# Substitutions in a minibinder against a YdhG-like domain

A tyrosine on a strand of the target stands between the nonpolar and polar parts of the binding site, with a tryptophan and a methionine on one side and a histidine and an arginine on the other. The target is a YdhG-like domain-containing protein from Pseudomonadota, and the binder is a helical miniprotein of 78 residues. All structures and outcomes here are computed rather than measured.

Target: MVQSTLATVDAWMAALVPDRAPAFERLRALCQARLPGWVERMQWGMPGYAPAERDPVVSFNSQKNHIAFYAGPTAVARFADRLQGIDCGKGCVRYRRPSQIDFDVIAAMLDDIYARGETMC

Starting binder: SLEFESMDFRIRVALDNLVDADYVSEKDFEAVKQMIEDLEEFVKNDPKSTKEEKALVADAKKDFKKIKKEKKKERAAQ

The two are predicted to dock like this:
């Protein structure tokens, strides 16, 4: 069997450096669990999630100097109090090390994104 | 709009790529600048655009200028 490409999320996960792989396994698991029925696919070189076949509104990536969680400006703003001390841009959360990730906050952000996505349908 | 959200999300990913990079070429800066300009044009031409969407465009322009200044300063210090 020919491995198709890094065009799949499975292939992308398999290419992760070992010190970051467990964190991304947990991020992927949370996205799948908290965004039921959403489409998981590769877009812009990273895993992404959307409520339908459209461009992602949730993504994560392994950047050179940080782990990126892209949740959009609304979710990042709404959870700012729980992201104190973490480097945030408009729409993204930048974790320098896996140990900085509070997965309870990630889960809560995903629940918020999902709830708003459901009411937009 | 959903179209705005998609474009804005892509820009936020692109800005994060600039923040992370050790070196950013003028070509890279111009590519991201063009994405922001495209979003600004979209908002200008969309009669349904909101104040919130216009503020996000302004934020993207502000963030781009800040990142560019910081990256240019890093280069000059070497």
């Amino acid at each position: 069997m020919v491995q198709s490409t890094l065009a799949t999320v499975d292939a992308w996960m398999a290419a992760l450096v070992p010190d970051r792989a467990p964190a991304f396994e947990r991020l992927r698991a949370l996205c799948q669990a908290r965004l039921p029925g959403w489409v998981e696919r590769m877009q812009w070189g990273m895993p992404g999630y959307a409520p339908a076949e459209r461009d992602p509104v949730v993504s994560f990536n392994s950047q050179k100097n940080h782990i990126a969680f892209y949740a959009g400006p609304t979710a990042v703003a709404r959870f700012a109090d729980r992201l104190q001390g973490i480097d945030c841009g408009k729409g993204c959360v930048r974790y320098r090390r896996p140990s900085q990730i509070d997965f309870d906050v990630i889960a809560a952000m995903l629940d918020d994104i999902y709830a708003r996505g459901e009411t937009m349908c | 709009s959903l179209e705005f959200e998609s474009m804005d999300f892509r820009i936020r990913v692109a800005l994060d790529n600039l923040v992370d990079a050790d070196y950013v070429s003028e070509k890279d800066f111009e590519a991201v600048k063009q994405m922001i300009e495209d979003l600004e044009e979209f908002v200008k031409n969309d009669p349904k655009s909101t104040k919130e969407e216009k503020a996000l465009v302004a934020d993207a322009k502000k963030d781009f200028k800040k990142i560019k200044k910081e990256k240019k300063k890093e280069r000059a210090a070497q």

On the binder's first helix, Phe9, Val13 and Asp16 all meet that tyrosine, target Tyr70. Binder Asp20 hydrogen-bonds to the target's Lys64–His66 stretch, and the third helix reaches target Pro73 and Lys90. Each mutant is compared with the parent, meaning the best design so far.

## Val19→Arg

The Val19→Arg mutant is predicted to bind about equally well, so the parent stays. Both side chains rest against target Arg94. Arginine brings two positive charges together, but no net cost shows.

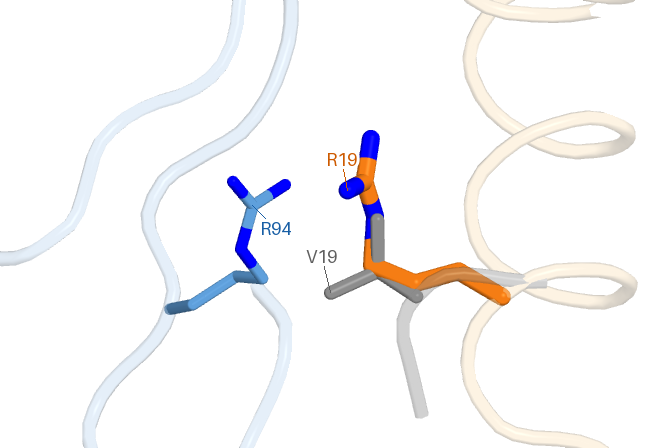
Val19→Arg beside target Arg94, with the old side chain gray, the new one orange and the target blue. Only one of the repeated predictions is pictured each time, with dashes for its possible hydrogen bonds; some don't hold up in repeat predictions, and the text doesn't count them.

## Ser6→Arg

Ser6→Arg is expected to weaken the complex and is dropped. The serine hydrogen-bonds to target Asp55, while the mutant cannot be placed reliably. Arginine's bulk, or its charge near target Arg54, may outweigh any attraction to the aspartate.

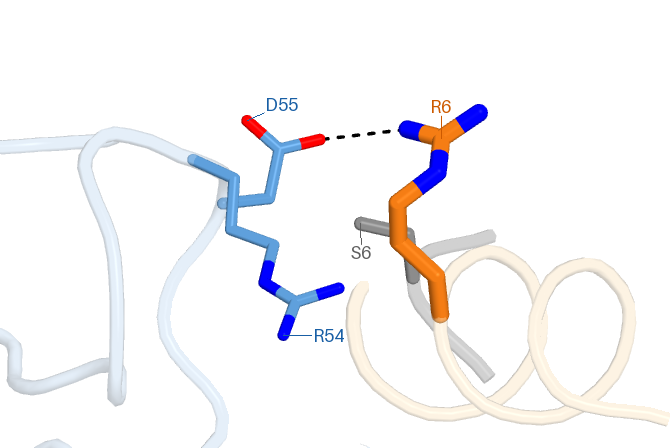
Ser6→Arg with target Arg54 and Asp55.

## Val13→Ile + Glu52→Tyr

Val13→Ile + Glu52→Tyr merits a look, because it improves predicted binding and becomes the parent. Isoleucine keeps valine's contacts with target Met46 and Tyr70 and adds Trp44. On the third helix, Tyr52 hydrogen-bonds to target Thr74, where glutamate has no steady partner. Fuller nonpolar packing, the new bond or both could be responsible.

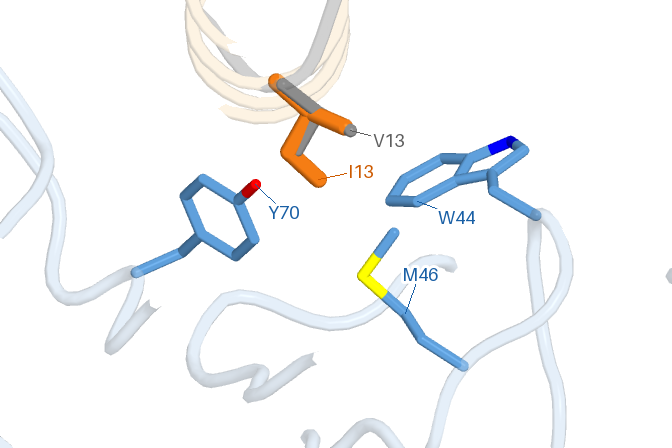
Val13→Ile among target Trp44, Met46 and Tyr70.

## Ser6→Asn + Asn17→Ser

With Ser6→Asn + Asn17→Ser in place, modelled binding is far worse. Position 6 loses its faint contact with target Asp55. The shorter Ser17 only grazes target Gln63, which loses its hydrogen bonds to binder positions 17 and 16. That loss may matter, though neither substitution is isolated.

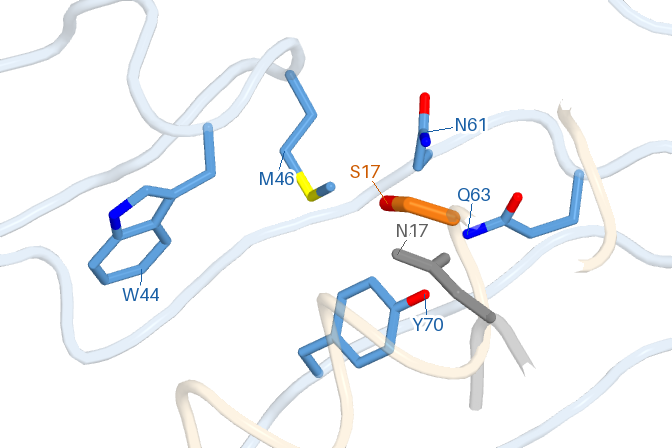
Asn17→Ser near target Met46, Asn61 and Gln63.

## Phe9→Ala + Asp16→Thr

If the binder takes Phe9→Ala + Asp16→Thr, the complex is predicted to form far less readily. Phe9 covers a broad target patch including Trp44, Val57 and Tyr70. Asp16 hydrogen-bonds to target Gln63, His66 and Tyr70 and forms a salt bridge with Arg94. With both ring and charge gone, no dependable arrangement emerges.

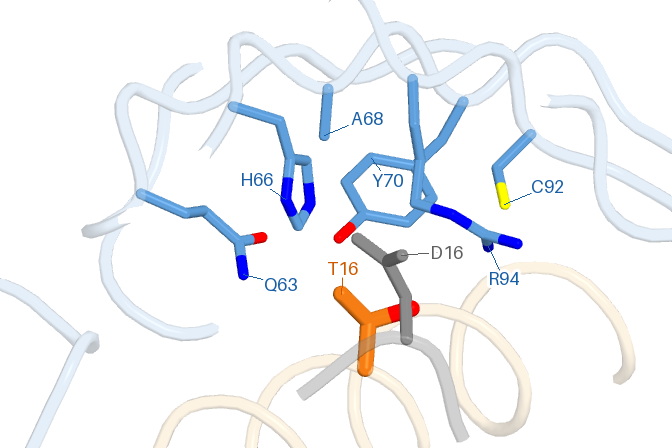
Asp16→Thr with target Gln63, His66, Tyr70 and Arg94.

## Asp8→Val + Asn17→Tyr

The Asp8→Val + Asn17→Tyr mutant is predicted to bind far worse. In the parent, Asp8 only brushes target Pro73, while Asn17 hydrogen-bonds to target Gln63. Tyrosine may fit that polar spot poorly, but the mutant's placement is too uncertain to tell.

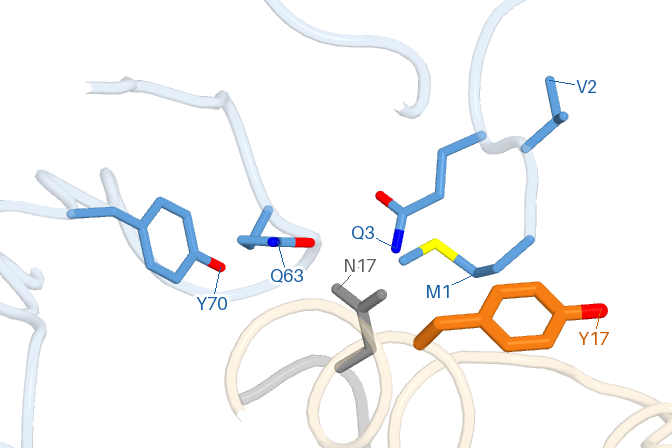
Asn17→Tyr with target Met1, Gln3, Gln63 and Tyr70.

## Phe9→Trp

Phe9→Trp is expected to weaken the complex. Tryptophan retains much of the ring's packing and hydrogen-bonds to the backbone of target Pro56, but gives up target Ala71 and Gly72. The larger ring possibly fits less well, despite the added bond.

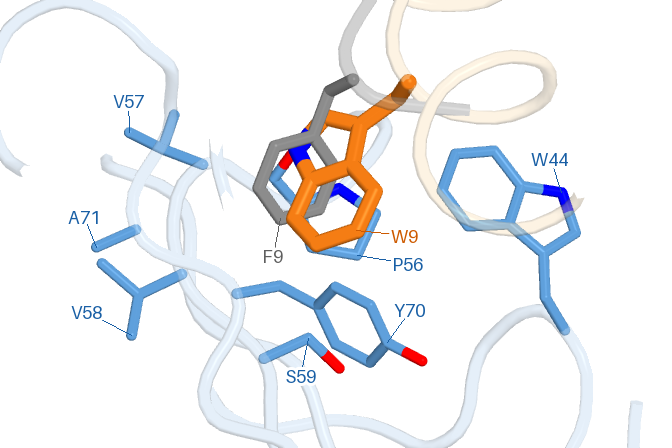
Phe9→Trp against target Trp44, Pro56, Val57 and Tyr70.

## Ile13→Val + Asn17→Glu + Asp22→Gly + Leu56→Tyr

Ile13→Val + Asn17→Glu + Asp22→Gly + Leu56→Tyr is worth noting, because it severely impairs predicted binding. The substitutions alter the binder's partners for target Trp44, Gln63, Lys64 and Pro73, respectively. The mutant has no trustworthy pose, and the damage cannot be apportioned.

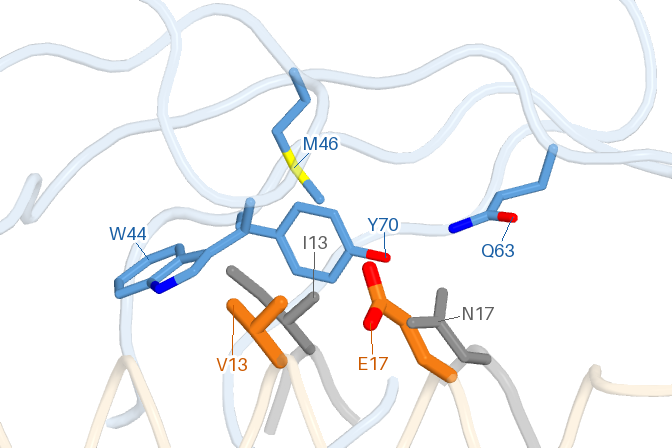
Ile13→Val + Asn17→Glu with target Trp44, Met46, Gln63 and Tyr70.

## Phe9→Met + Asp16→Glu + Asp22→Trp + Asp59→Trp

With Phe9→Met + Asp16→Glu + Asp22→Trp + Asp59→Trp in place, computed binding falls sharply. Tryptophans cannot replace the salt bridges from binder Asp22 and Asp59 to target Lys64 and Lys90. The ring at 9 also goes and the acid at 16 lengthens, so any of these could explain the unsettled pose.

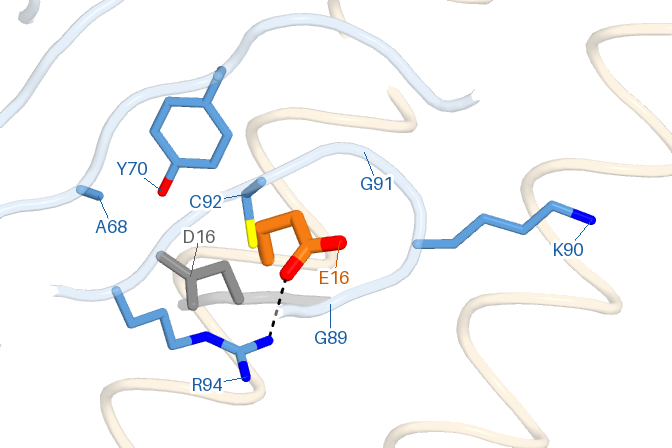
Asp16→Glu near target Tyr70, Cys92 and Arg94.

## Leu2→Phe + Asp22→Met

After Leu2→Phe + Asp22→Met, the complex is expected to form much less readily. In the parent, Leu2 leans on target Arg54 and Asp22 pairs with target Lys64. The mutant's position is uncertain; added bulk at 2 and lost charge at 22 are both possible causes.

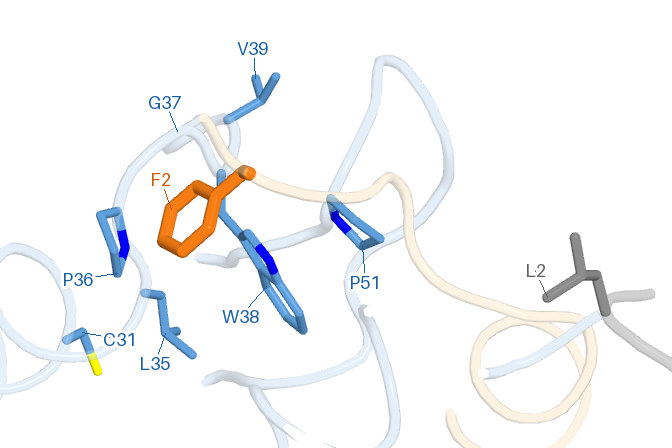
Leu2→Phe, with the mutant laid onto the parent's pose, near target Leu35, Trp38 and Pro51.

## Asp16→Ser

The Asp16→Ser mutant is predicted to bind worse. Serine still touches target Tyr70 but loses aspartate's hydrogen bonds and its salt bridge to target Arg94. This lone substitution suggests that the site rewards the carboxylate's reach and charge.

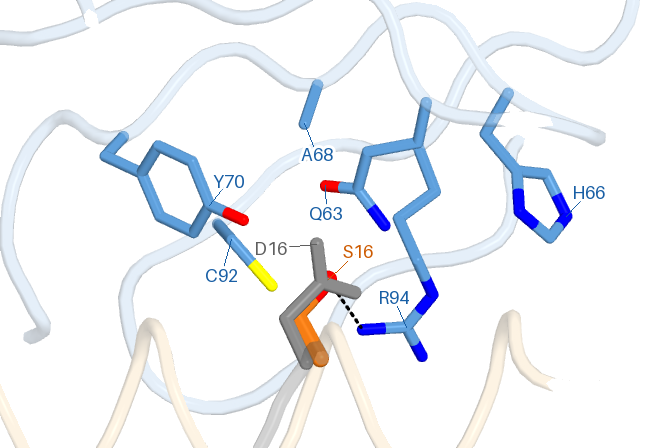
Asp16→Ser facing target Gln63, His66, Tyr70 and Arg94.

## Leu2→Ile

Leu2→Ile is expected to strengthen the complex, and it joins Ile13 and Tyr52 in the parent. Both isomers lie against target Arg54, and binder Val19 gains contact with target Arg94. These small differences do not clearly explain the improvement.

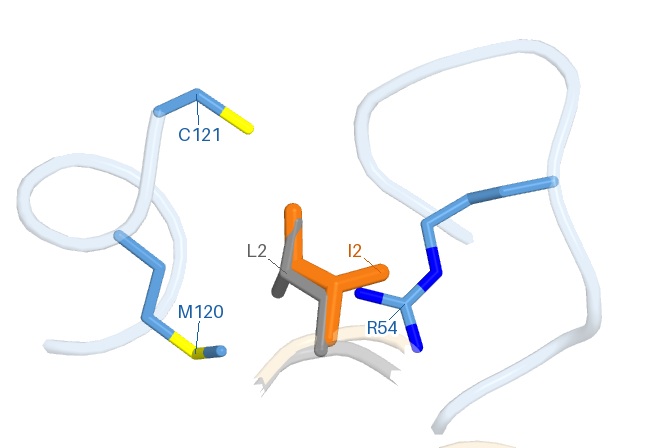
Leu2→Ile beside target Arg54, Met120 and Cys121.

## Phe9→Ile + Asp20→Asn

Phe9→Ile + Asp20→Asn merits a look, because it greatly impairs modelled binding. Isoleucine reaches target Val57, Tyr70 and Gly72 but leaves Trp44. Asn20 only skims target Gln63 and His66, losing aspartate's hydrogen bonds to His66 and the Lys64–Asn65 loop. That loop may prefer a charged acceptor, although the change at 9 confounds this reading.

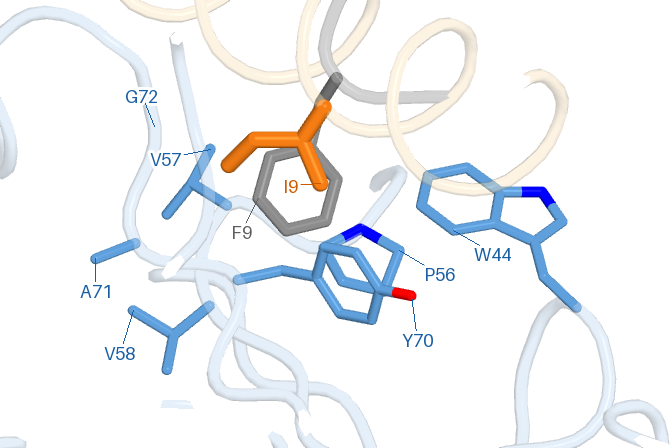
Phe9→Ile with target Trp44, Val57, Tyr70 and Gly72.

## Phe9→Pro

With Phe9→Pro in place, predicted binding is far worse. The ring that covers target Trp44, Val57 and Tyr70 is gone, and no reliable pose remains. Proline lacks a backbone amide hydrogen, so it plausibly also distorts the first helix.

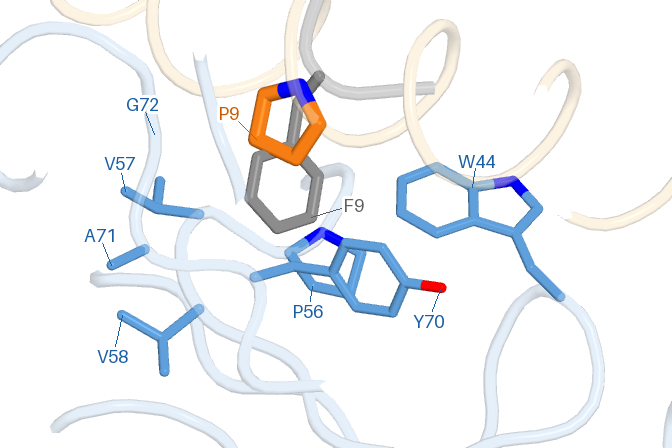
Phe9→Pro near target Trp44, Val57 and Tyr70.

## Phe9→Val + Arg12→Phe

If the binder takes Phe9→Val + Arg12→Phe, the complex is predicted to form more readily, and both are carried forward. Val9 retains only target Val57. Phe12 keeps arginine's contact with target Lys90 and adds Pro73 and Gly91. The new ring may compensate for the smaller residue at 9 while removing a positive charge beside the lysine, but neither substitution is tested alone.

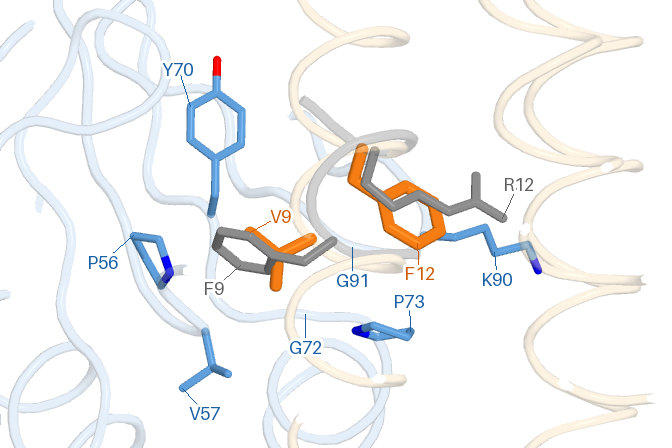
Phe9→Val + Arg12→Phe with target Val57, Pro73, Lys90 and Gly91.

## Asp8→Ile

The Asp8→Ile mutant is predicted to bind about equally well, and the parent stays. Either residue touches target Pro73. Binder Asp59 and Asp63 gain salt bridges to target Lys90, perhaps offset by losses such as binder Asp16's hydrogen bond to target Gln63.

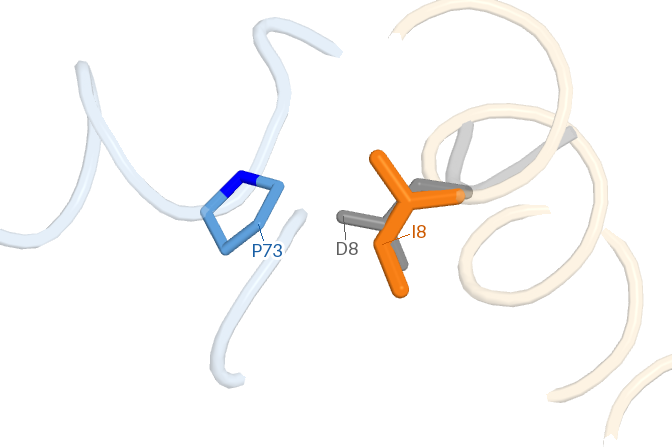
Asp8→Ile beside target Pro73.

## Asp8→Ile + Arg10→Gln + Asn17→Gln + Met35→Leu

Asp8→Ile + Arg10→Gln + Asn17→Gln + Met35→Leu is expected to strengthen the complex and is kept. Ile8 and Gln10 preserve contacts with target Pro73 and Trp44. Gln17 trades a hydrogen bond to target Gln63 for glancing contacts, while binder Asp20 gains a bond to that glutamine. Position 35, on the second helix, has no steady target contact before or after. Since Asp8→Ile alone is neutral, the gain seems to need at least one of the others; the contacts do not show which.

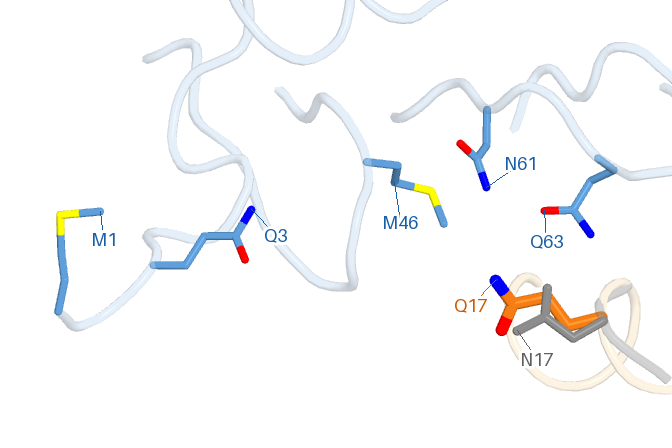
Asn17→Gln near target Met46, Asn61 and Gln63.

## The resulting design

This last mutant is the best overall, with a confidently modelled interface and predicted binding far better than the start. It carries Leu2→Ile + Asp8→Ile + Phe9→Val + Arg10→Gln + Arg12→Phe + Val13→Ile + Asn17→Gln + Met35→Leu + Glu52→Tyr.

Final binder: SIEFESMIVQIFIALDQLVDADYVSEKDFEAVKQLIEDLEEFVKNDPKSTKYEKALVADAKKDFKKIKKEKKKERAAQ

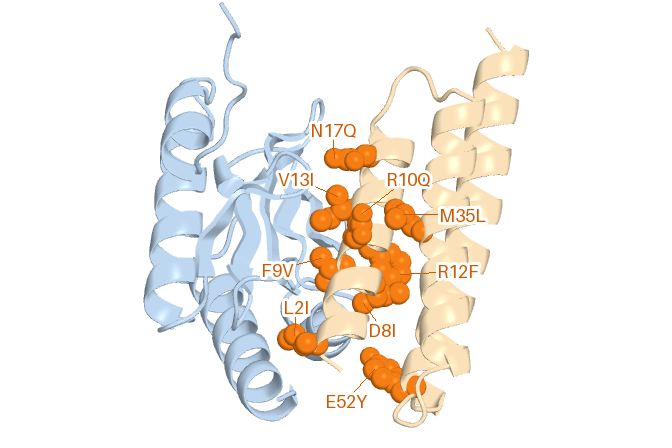
The final complex, with the target pale blue, the binder pale orange and side chains that differ from the start as orange spheres.

## What this target wants

The predictions favor a helix that presents a nonpolar stretch followed by acids. Binder Val9, Phe12 and Ile13 together cover target Val57, Pro73, Trp44, Met46 and Tyr70, and isoleucine is preferred over leucine at position 2. Aspartate suits position 16, facing target His66, Tyr70 and Arg94. It also appears favored at 20 and 22, along the target's Lys64 loop, though that evidence comes from combined substitutions. On the third helix, the best model places Tyr52 at target Thr74, Leu56 at target Pro73 and acids beside target Lys90.

The predictions disfavor arginine at binder position 6, proline or tryptophan at 9, and serine at 16. Glutamine is accommodated at 17, whereas serine, tyrosine and glutamate there appear only in much poorer combinations. Shrinking position 9 calls for care: it is favored only as valine accompanied by phenylalanine at 12.